Client: The target is chloroplastic translation initiation factor IF-1 from Mesangiospermae.

Target sequence: MKSGEVYLGMKEKRLIREGLITESLSNGMFRVQLNNKNIVMGYISGKIRKNLLRILPGDFVKIEMTHYDSNKGRIIYRL

Starting minibinder sequence: MMSIEELKKLKKEGEEEMNEILEREGMTWEEFYEEYDKFAEGALKVLGPEEFQEFALHILKDAKEIDDPEDFADGMAALMILIEYLEEKAAQ

Consultant: Every binding outcome here is computed from predicted structures, and neither the outcomes nor the structures are measured.

Client: What happens when binder Lys38 changes to Glu?

Consultant: Lys38, in helix 2, only grazes target Asn27. The change is computed to be strongly unfavorable. No reliable binding pose emerges, which so slight a contact does not explain. The starting design remains the template, the best design so far on which changes are made.

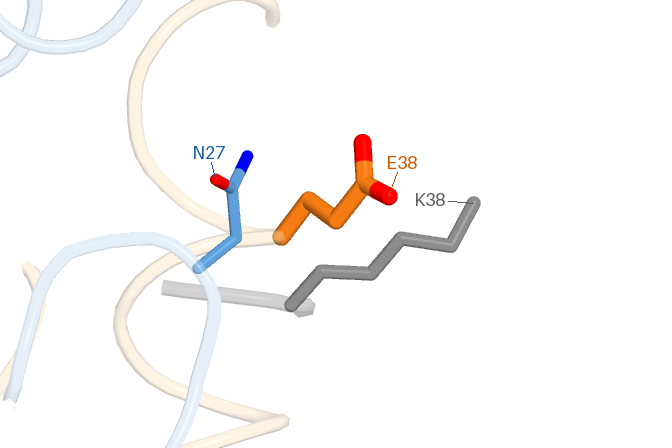
Binder Lys38 to Glu beside target Asn27, with the old side chain gray, the new one orange and the target blue. Throughout, dashed lines are the polar contacts of just the one model drawn; only those that persist from model to model count as bonds in the text.

Client: What about Glu54 to Tyr with Phe55 to Tyr, in binder helix 4?

Consultant: Glu54 brushes target Lys72, while Phe55 rests against target Met29, Met41, Gly42, Tyr43 and Lys72. The pair is computed to be very unfavorable, leaving no dependable pose. An added hydroxyl may suit the largely nonpolar surroundings of position 55 poorly, but either change could be responsible.

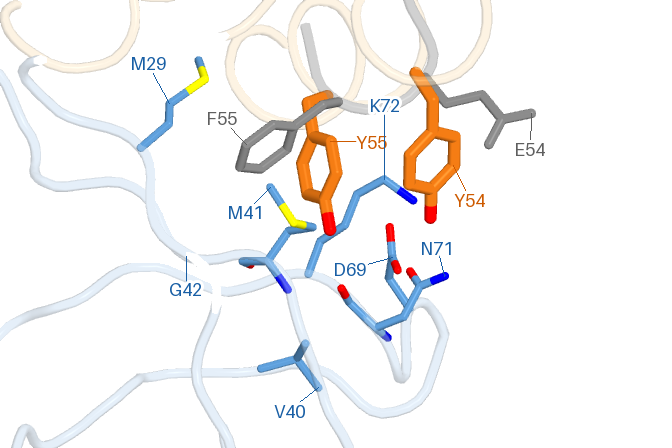
Phe55 to Tyr and Glu54 to Tyr, overlaid on the template's pose near target Met29, Met41 and Lys72.

Client: And binder Glu54 to Lys alone?

Consultant: Again, the glutamate only skims target Lys72. This design is computed to be unfavorable, and its placement is uncertain. Repulsion between the two lysines is a plausible cause.

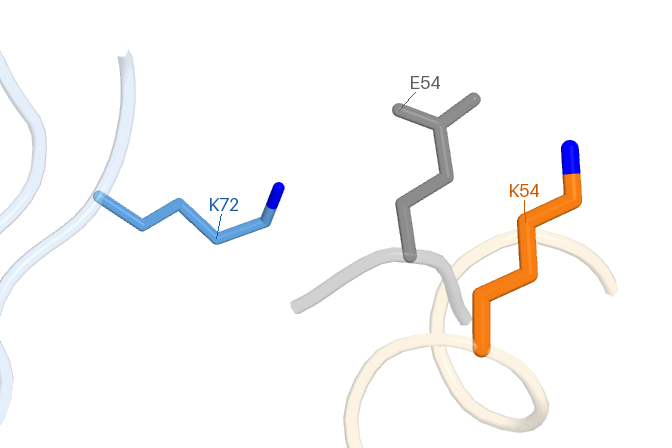
Glu54 to Lys beside target Lys72.

Client: How does the binder fare with Glu51 to Trp, Ile66 to Lys and Asp74 to Trp?

Consultant: In helix 4, Glu51 has no consistent partner and Ile66 lies against target Arg14 and Arg74. In helix 5, Asp74 forms a salt bridge with target Arg49 and a hydrogen bond to the target's Gly46 backbone. Together the changes are computed to be highly unfavorable, with no convincing pose. Removing an acid and adding a base near arginines probably spoils the charge match, though their effects cannot be separated.

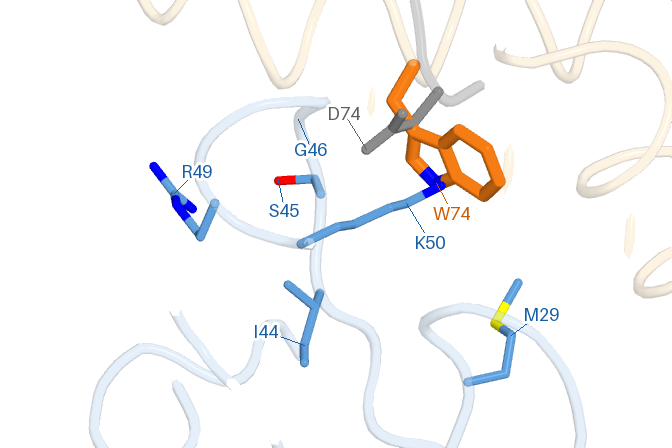
Asp74 to Trp near target Gly46, Arg49 and Lys50.

Client: What of binder Lys61 to Val with Asp71 to Glu?

Consultant: Lys61, in helix 4, leans on target Tyr68. Asp71, in helix 5, hydrogen-bonds to target Tyr43 and pairs with target Arg74. The result is computed to be strongly unfavorable, and the binder cannot be placed reliably. Glutamate keeps the charge but may be too long here, and valine may not reach Tyr68.

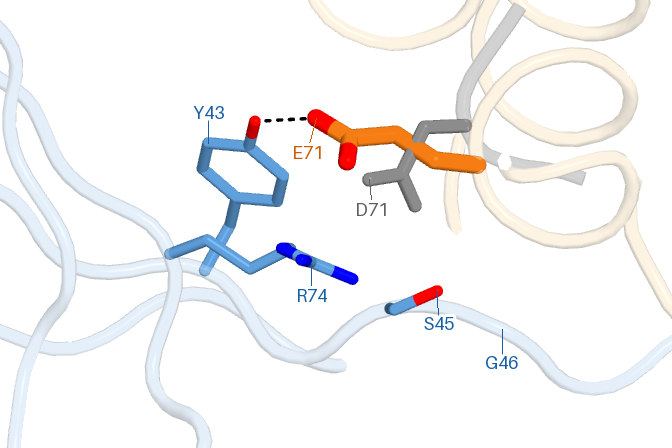
Asp71 to Glu among target Tyr43, Gly46 and Arg74.

Client: Suppose the binder takes Met27 to Tyr, Val46 to Arg and Ile81 to Ala?

Consultant: Met27, in a loop, and Ile81, in helix 5, have no regular target contact. Val46, in helix 3, grazes target Leu25 and Arg31. This combination is computed to be favorable and becomes the template.

Tyr27 hydrogen-bonds to target Lys50, while Arg46 forms a salt bridge with target Glu23 and lies against Leu25. Ala81 gains no partner. Binder Phe39 loses contact with target Arg49, and binder Asp71 loses its hydrogen bond to target Tyr43. The new polar contacts may outweigh those losses, but no single change can take the credit.

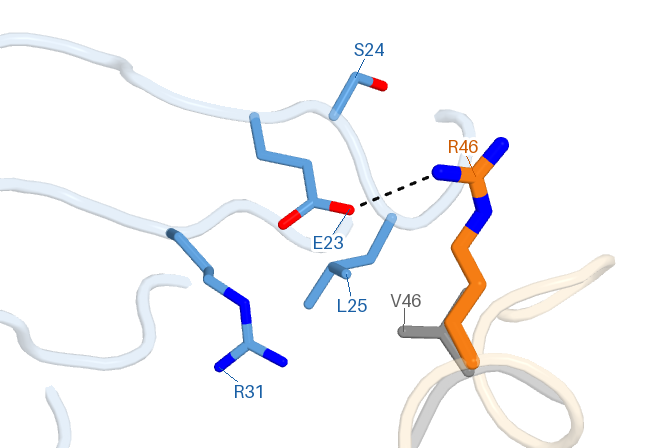
Val46 to Arg beside target Glu23, Leu25 and Arg31.

Client: What do His58 to Tyr and Lys61 to Leu do in binder helix 4?

Consultant: His58 sits against target Asp69 and Lys72, and Lys61 against target Tyr68. The pair is computed to be favorable, so both enter the template. Tyr58 keeps the histidine's neighbors, adds target Tyr43 and Gly73, and hydrogen-bonds to the Lys72 backbone. Leu61 has no lasting contact. The larger ring seems to fill this site better, although its effect is not isolated.

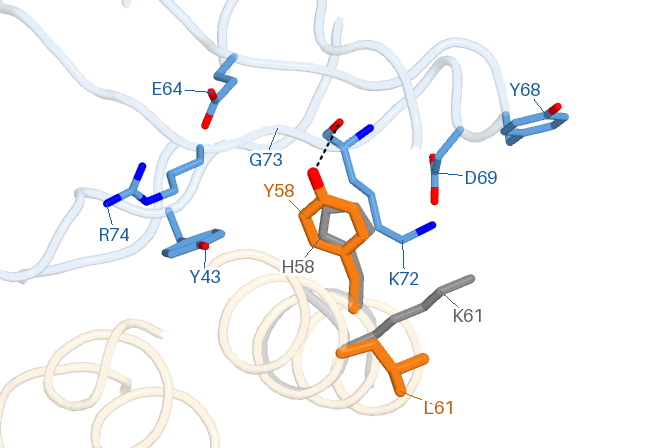
His58 to Tyr and Lys61 to Leu near target Tyr43, Tyr68, Asp69 and Lys72.

Client: How about binder Leu47 to Glu with Asp68 to Lys?

Consultant: Leu47, in helix 3, nestles against target Leu25 and Met41, and the loop residue Asp68 just reaches target Arg74. These changes are computed to be very unfavorable, and no clear pose survives. A charge on a hydrophobic patch could be costly, as could a lysine facing an arginine.

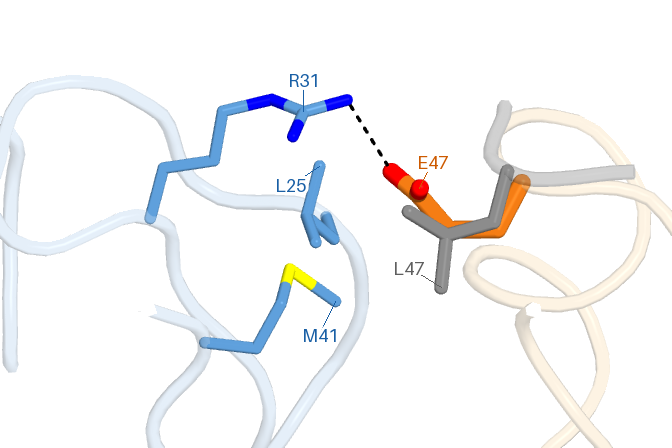
Leu47 to Glu beside target Leu25, Arg31 and Met41.

Client: And Ala78 to Leu, in binder helix 5?

Consultant: Ala78 makes marginal contact with target Met29. Leucine is computed to be strongly unfavorable. It does press against Met29, and binder Asp71 regains its hydrogen bond to target Tyr43. However, binder Ala40 and Phe52 lose Met29, and binder Phe39 loses a backbone hydrogen bond with target Gly28. The extra bulk apparently disturbs the packing already there.

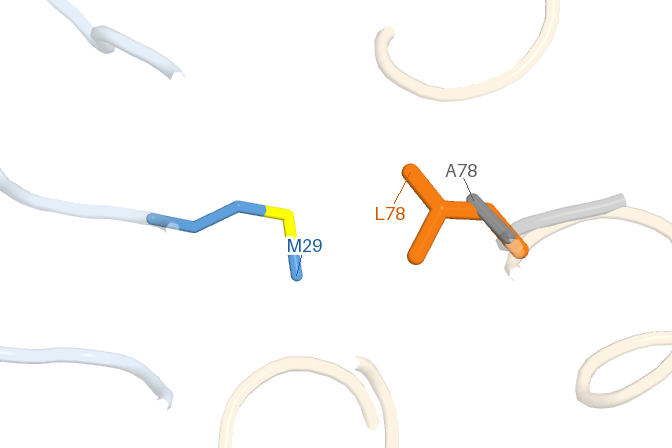
Ala78 to Leu beside target Met29.

Client: What does binder Lys38 to Glu do on the present template?

Consultant: Lys38 still only brushes target Asn27. This time the change is computed to be favorable, and it is kept. Glu38 hydrogen-bonds to Asn27. Since the same change goes the opposite way in the starting design, its value seems to depend on the changes adopted in between.

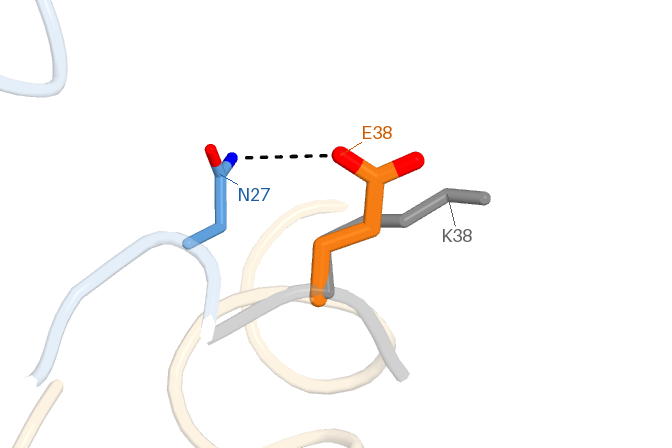
Lys38 to Glu next to target Asn27.

Client: What follows from binder Ile4 to Leu, Tyr58 to His and Ala78 to Gln?

Consultant: Ile4, in helix 1, has no stable target contact. Tyr58 lies on target Tyr43, Lys72 and Gly73, and Ala78 grazes target Met29. The design is computed to be highly unfavorable and lacks a trustworthy pose. Shrinking the ring at 58 and crowding position 78 are both plausible causes.

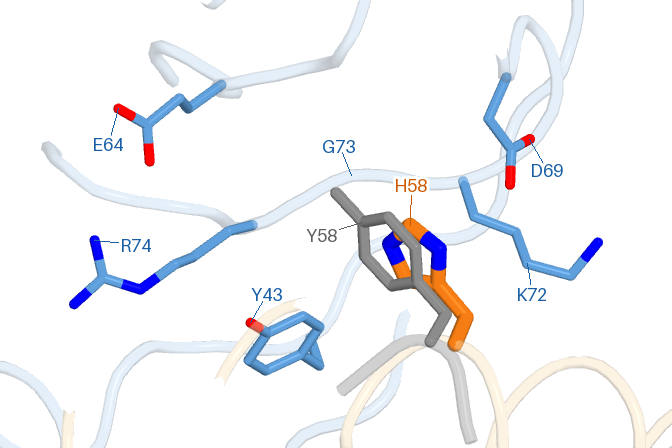
Tyr58 to His among target Tyr43, Lys72 and Gly73.

Client: What about Glu54 to Asp, Asp62 to Gly and Glu65 to Phe, all in binder helix 4?

Consultant: Glu54 skims target Lys72. Asp62 and Glu65 both form salt bridges with target Arg14, and they hydrogen-bond to target Tyr43 and the target's Glu12 backbone, respectively. The set is computed to be strongly unfavorable. Asp54 gains a salt bridge with Lys72, but Gly62 has no regular partner and Phe65 merely rests on Glu12. Losing both acids around Arg14 likely outweighs the gain, and glycine may also weaken the helix.

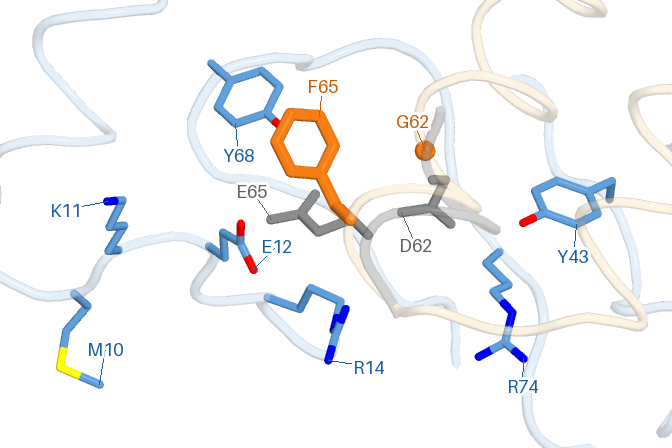
Glu65 to Phe and Asp62 to Gly near target Glu12, Arg14 and Tyr43.

Client: And binder Ile66 to Glu?

Consultant: Ile66 lies against target Arg14 and Arg74. Glutamate there is computed to be unfavorable. It forms a salt bridge with Arg14 but leaves Arg74 and approaches target Glu64, while binder Glu65 loses its hydrogen bond to target Glu12. Repulsion and lost packing may cost more than the new bridge provides.

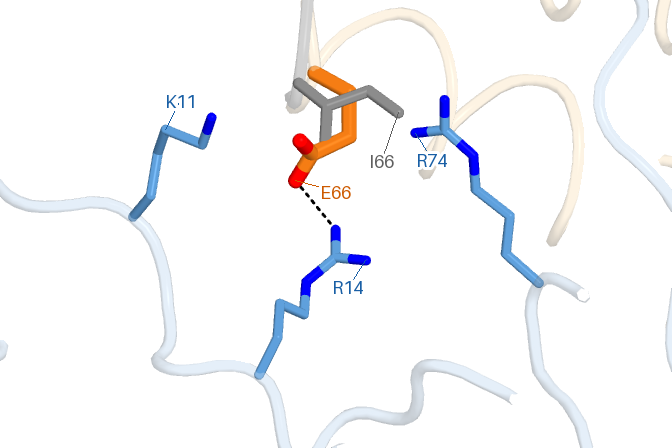
Ile66 to Glu beside target Lys11, Arg14 and Arg74.

Client: How does Ala43 to Met fare in binder helix 3?

Consultant: Ala43 sits against target Leu25, and their backbones share a hydrogen bond. The change is computed to be very unfavorable, with no credible pose. Such a close backbone approach probably leaves too little room for methionine.

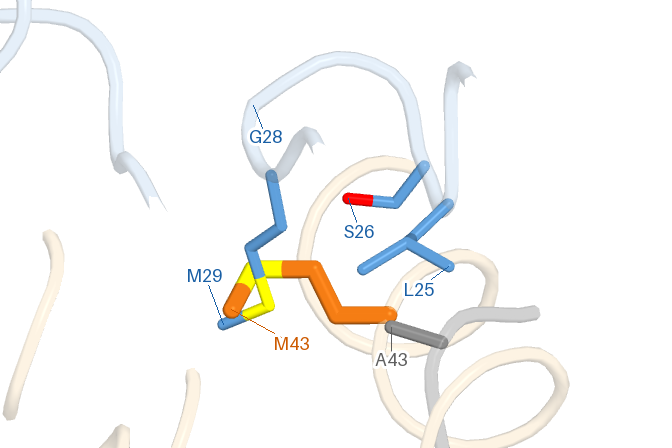
Ala43 to Met, overlaid on the template's pose near target Leu25, Ser26 and Met29.

Client: What if the binder combines Glu38 to Lys, Tyr58 to His and Lys64 to Leu?

Consultant: Glu38 hydrogen-bonds to target Asn27, Tyr58 covers target Tyr43, Lys72 and Gly73, and Lys64, in helix 4, has no consistent partner. This design is computed to be highly unfavorable, and its pose is unresolved. Undoing two adopted changes may explain that, though Leu64 could contribute.

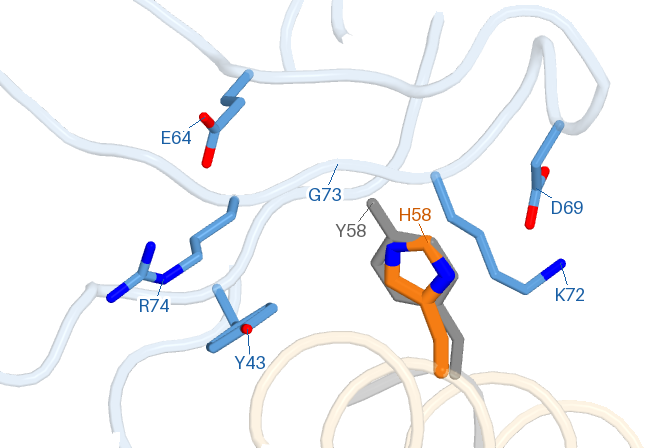
Tyr58 to His near target Tyr43, Asp69 and Lys72.

Client: What about binder Glu35 to Ile with Ile59 to Met?

Consultant: Glu35, in helix 2, forms salt bridges with target Arg49 and Lys50, and Ile59, in helix 4, touches target Tyr43. The pair is computed to be strongly unfavorable. Ile35 still meets Arg49 and Met59 still meets Tyr43, but the bridges are gone. Binder Phe39 also loses Tyr43 and its backbone hydrogen bonds with target Ser26 and Gly28, suggesting that one or both changes unseat helix 2.

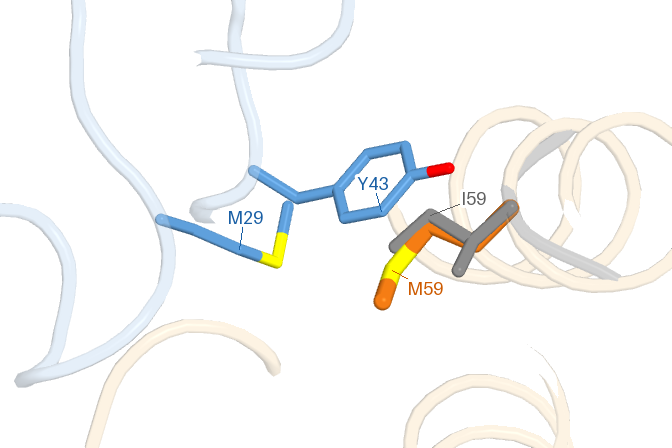
Ile59 to Met beside target Met29 and Tyr43.

Client: And binder Glu51 to Asp, Leu61 to Lys and Asp68 to Glu?

Consultant: Glu51 grazes target Arg31 and Met41, Leu61 has no regular contact, and Asp68 now pairs with target Arg74. The combination is computed to be favorable and becomes the template. The restored Lys61 and binder Glu65 both settle against target Tyr68, while Asp51 only brushes Met41. Glu68 gives up the salt bridge, and Glu65 its hydrogen bond to target Glu12. Better packing around Tyr68 may be the reason, but the contacts do not settle it.

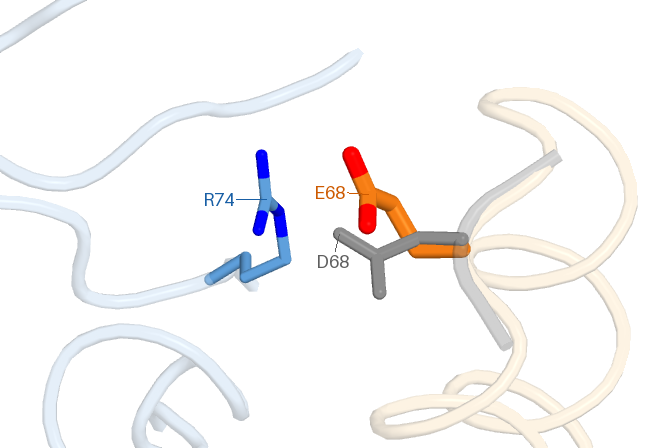
Asp68 to Glu near target Arg74.

Client: Which design is best overall?

Consultant: This last template, whose binding is computed to be far more favorable than the start's. It carries Met27 to Tyr, Lys38 to Glu, Val46 to Arg, Glu51 to Asp, His58 to Tyr, Asp68 to Glu and Ile81 to Ala.

Final sequence: MMSIEELKKLKKEGEEEMNEILEREGYTWEEFYEEYDEFAEGALKRLGPEDFQEFALYILKDAKEIDEPEDFADGMAALMALIEYLEEKAAQ

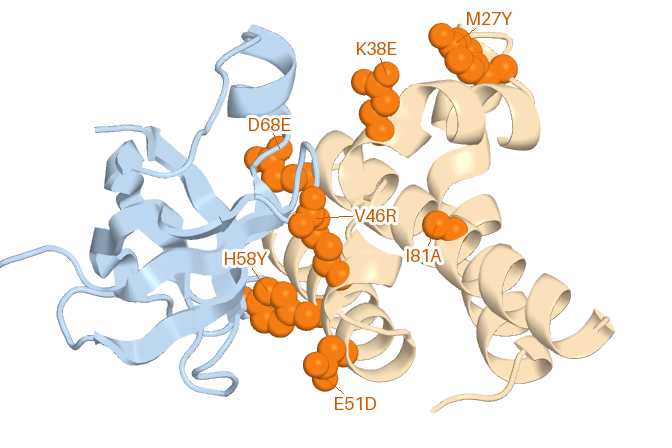
The final complex, with the target pale blue, the binder pale orange and side chains that differ from the start as orange spheres.

Client: So what does this target want from a binder?

Consultant: The predictions favor a closely fitted hydrophobic center. In the confidently modelled final interface, binder Phe39, Ala40, Ala43, Leu47, Phe52, Phe55 and Ile59 cover target Leu25, Met29, Met41 and Tyr43, with backbone hydrogen bonds from positions 39 and 43. Tyrosine at binder position 58 extends that packing to target Gly73.

Around this center, they favor acids facing the target's basic residues: binder Asp62 and Glu65 at Arg14, Glu70 at Lys50, Asp71 at Arg74, and Asp74 at Arg49. Binder Arg46 suits target Glu23, and binder Lys61 suits target Tyr68, though the evidence for both comes from combined changes. Glutamate at binder position 38 is favored only on the later template.

They argue against enlarging binder Ala43 or Ala78, charging Ile66, or placing lysine at 54. Less directly, they discourage more polar side chains at 47 and 55 and the removal of acids at 35, 62, 65 and 74. A new contact is worth weighing against everything it displaces.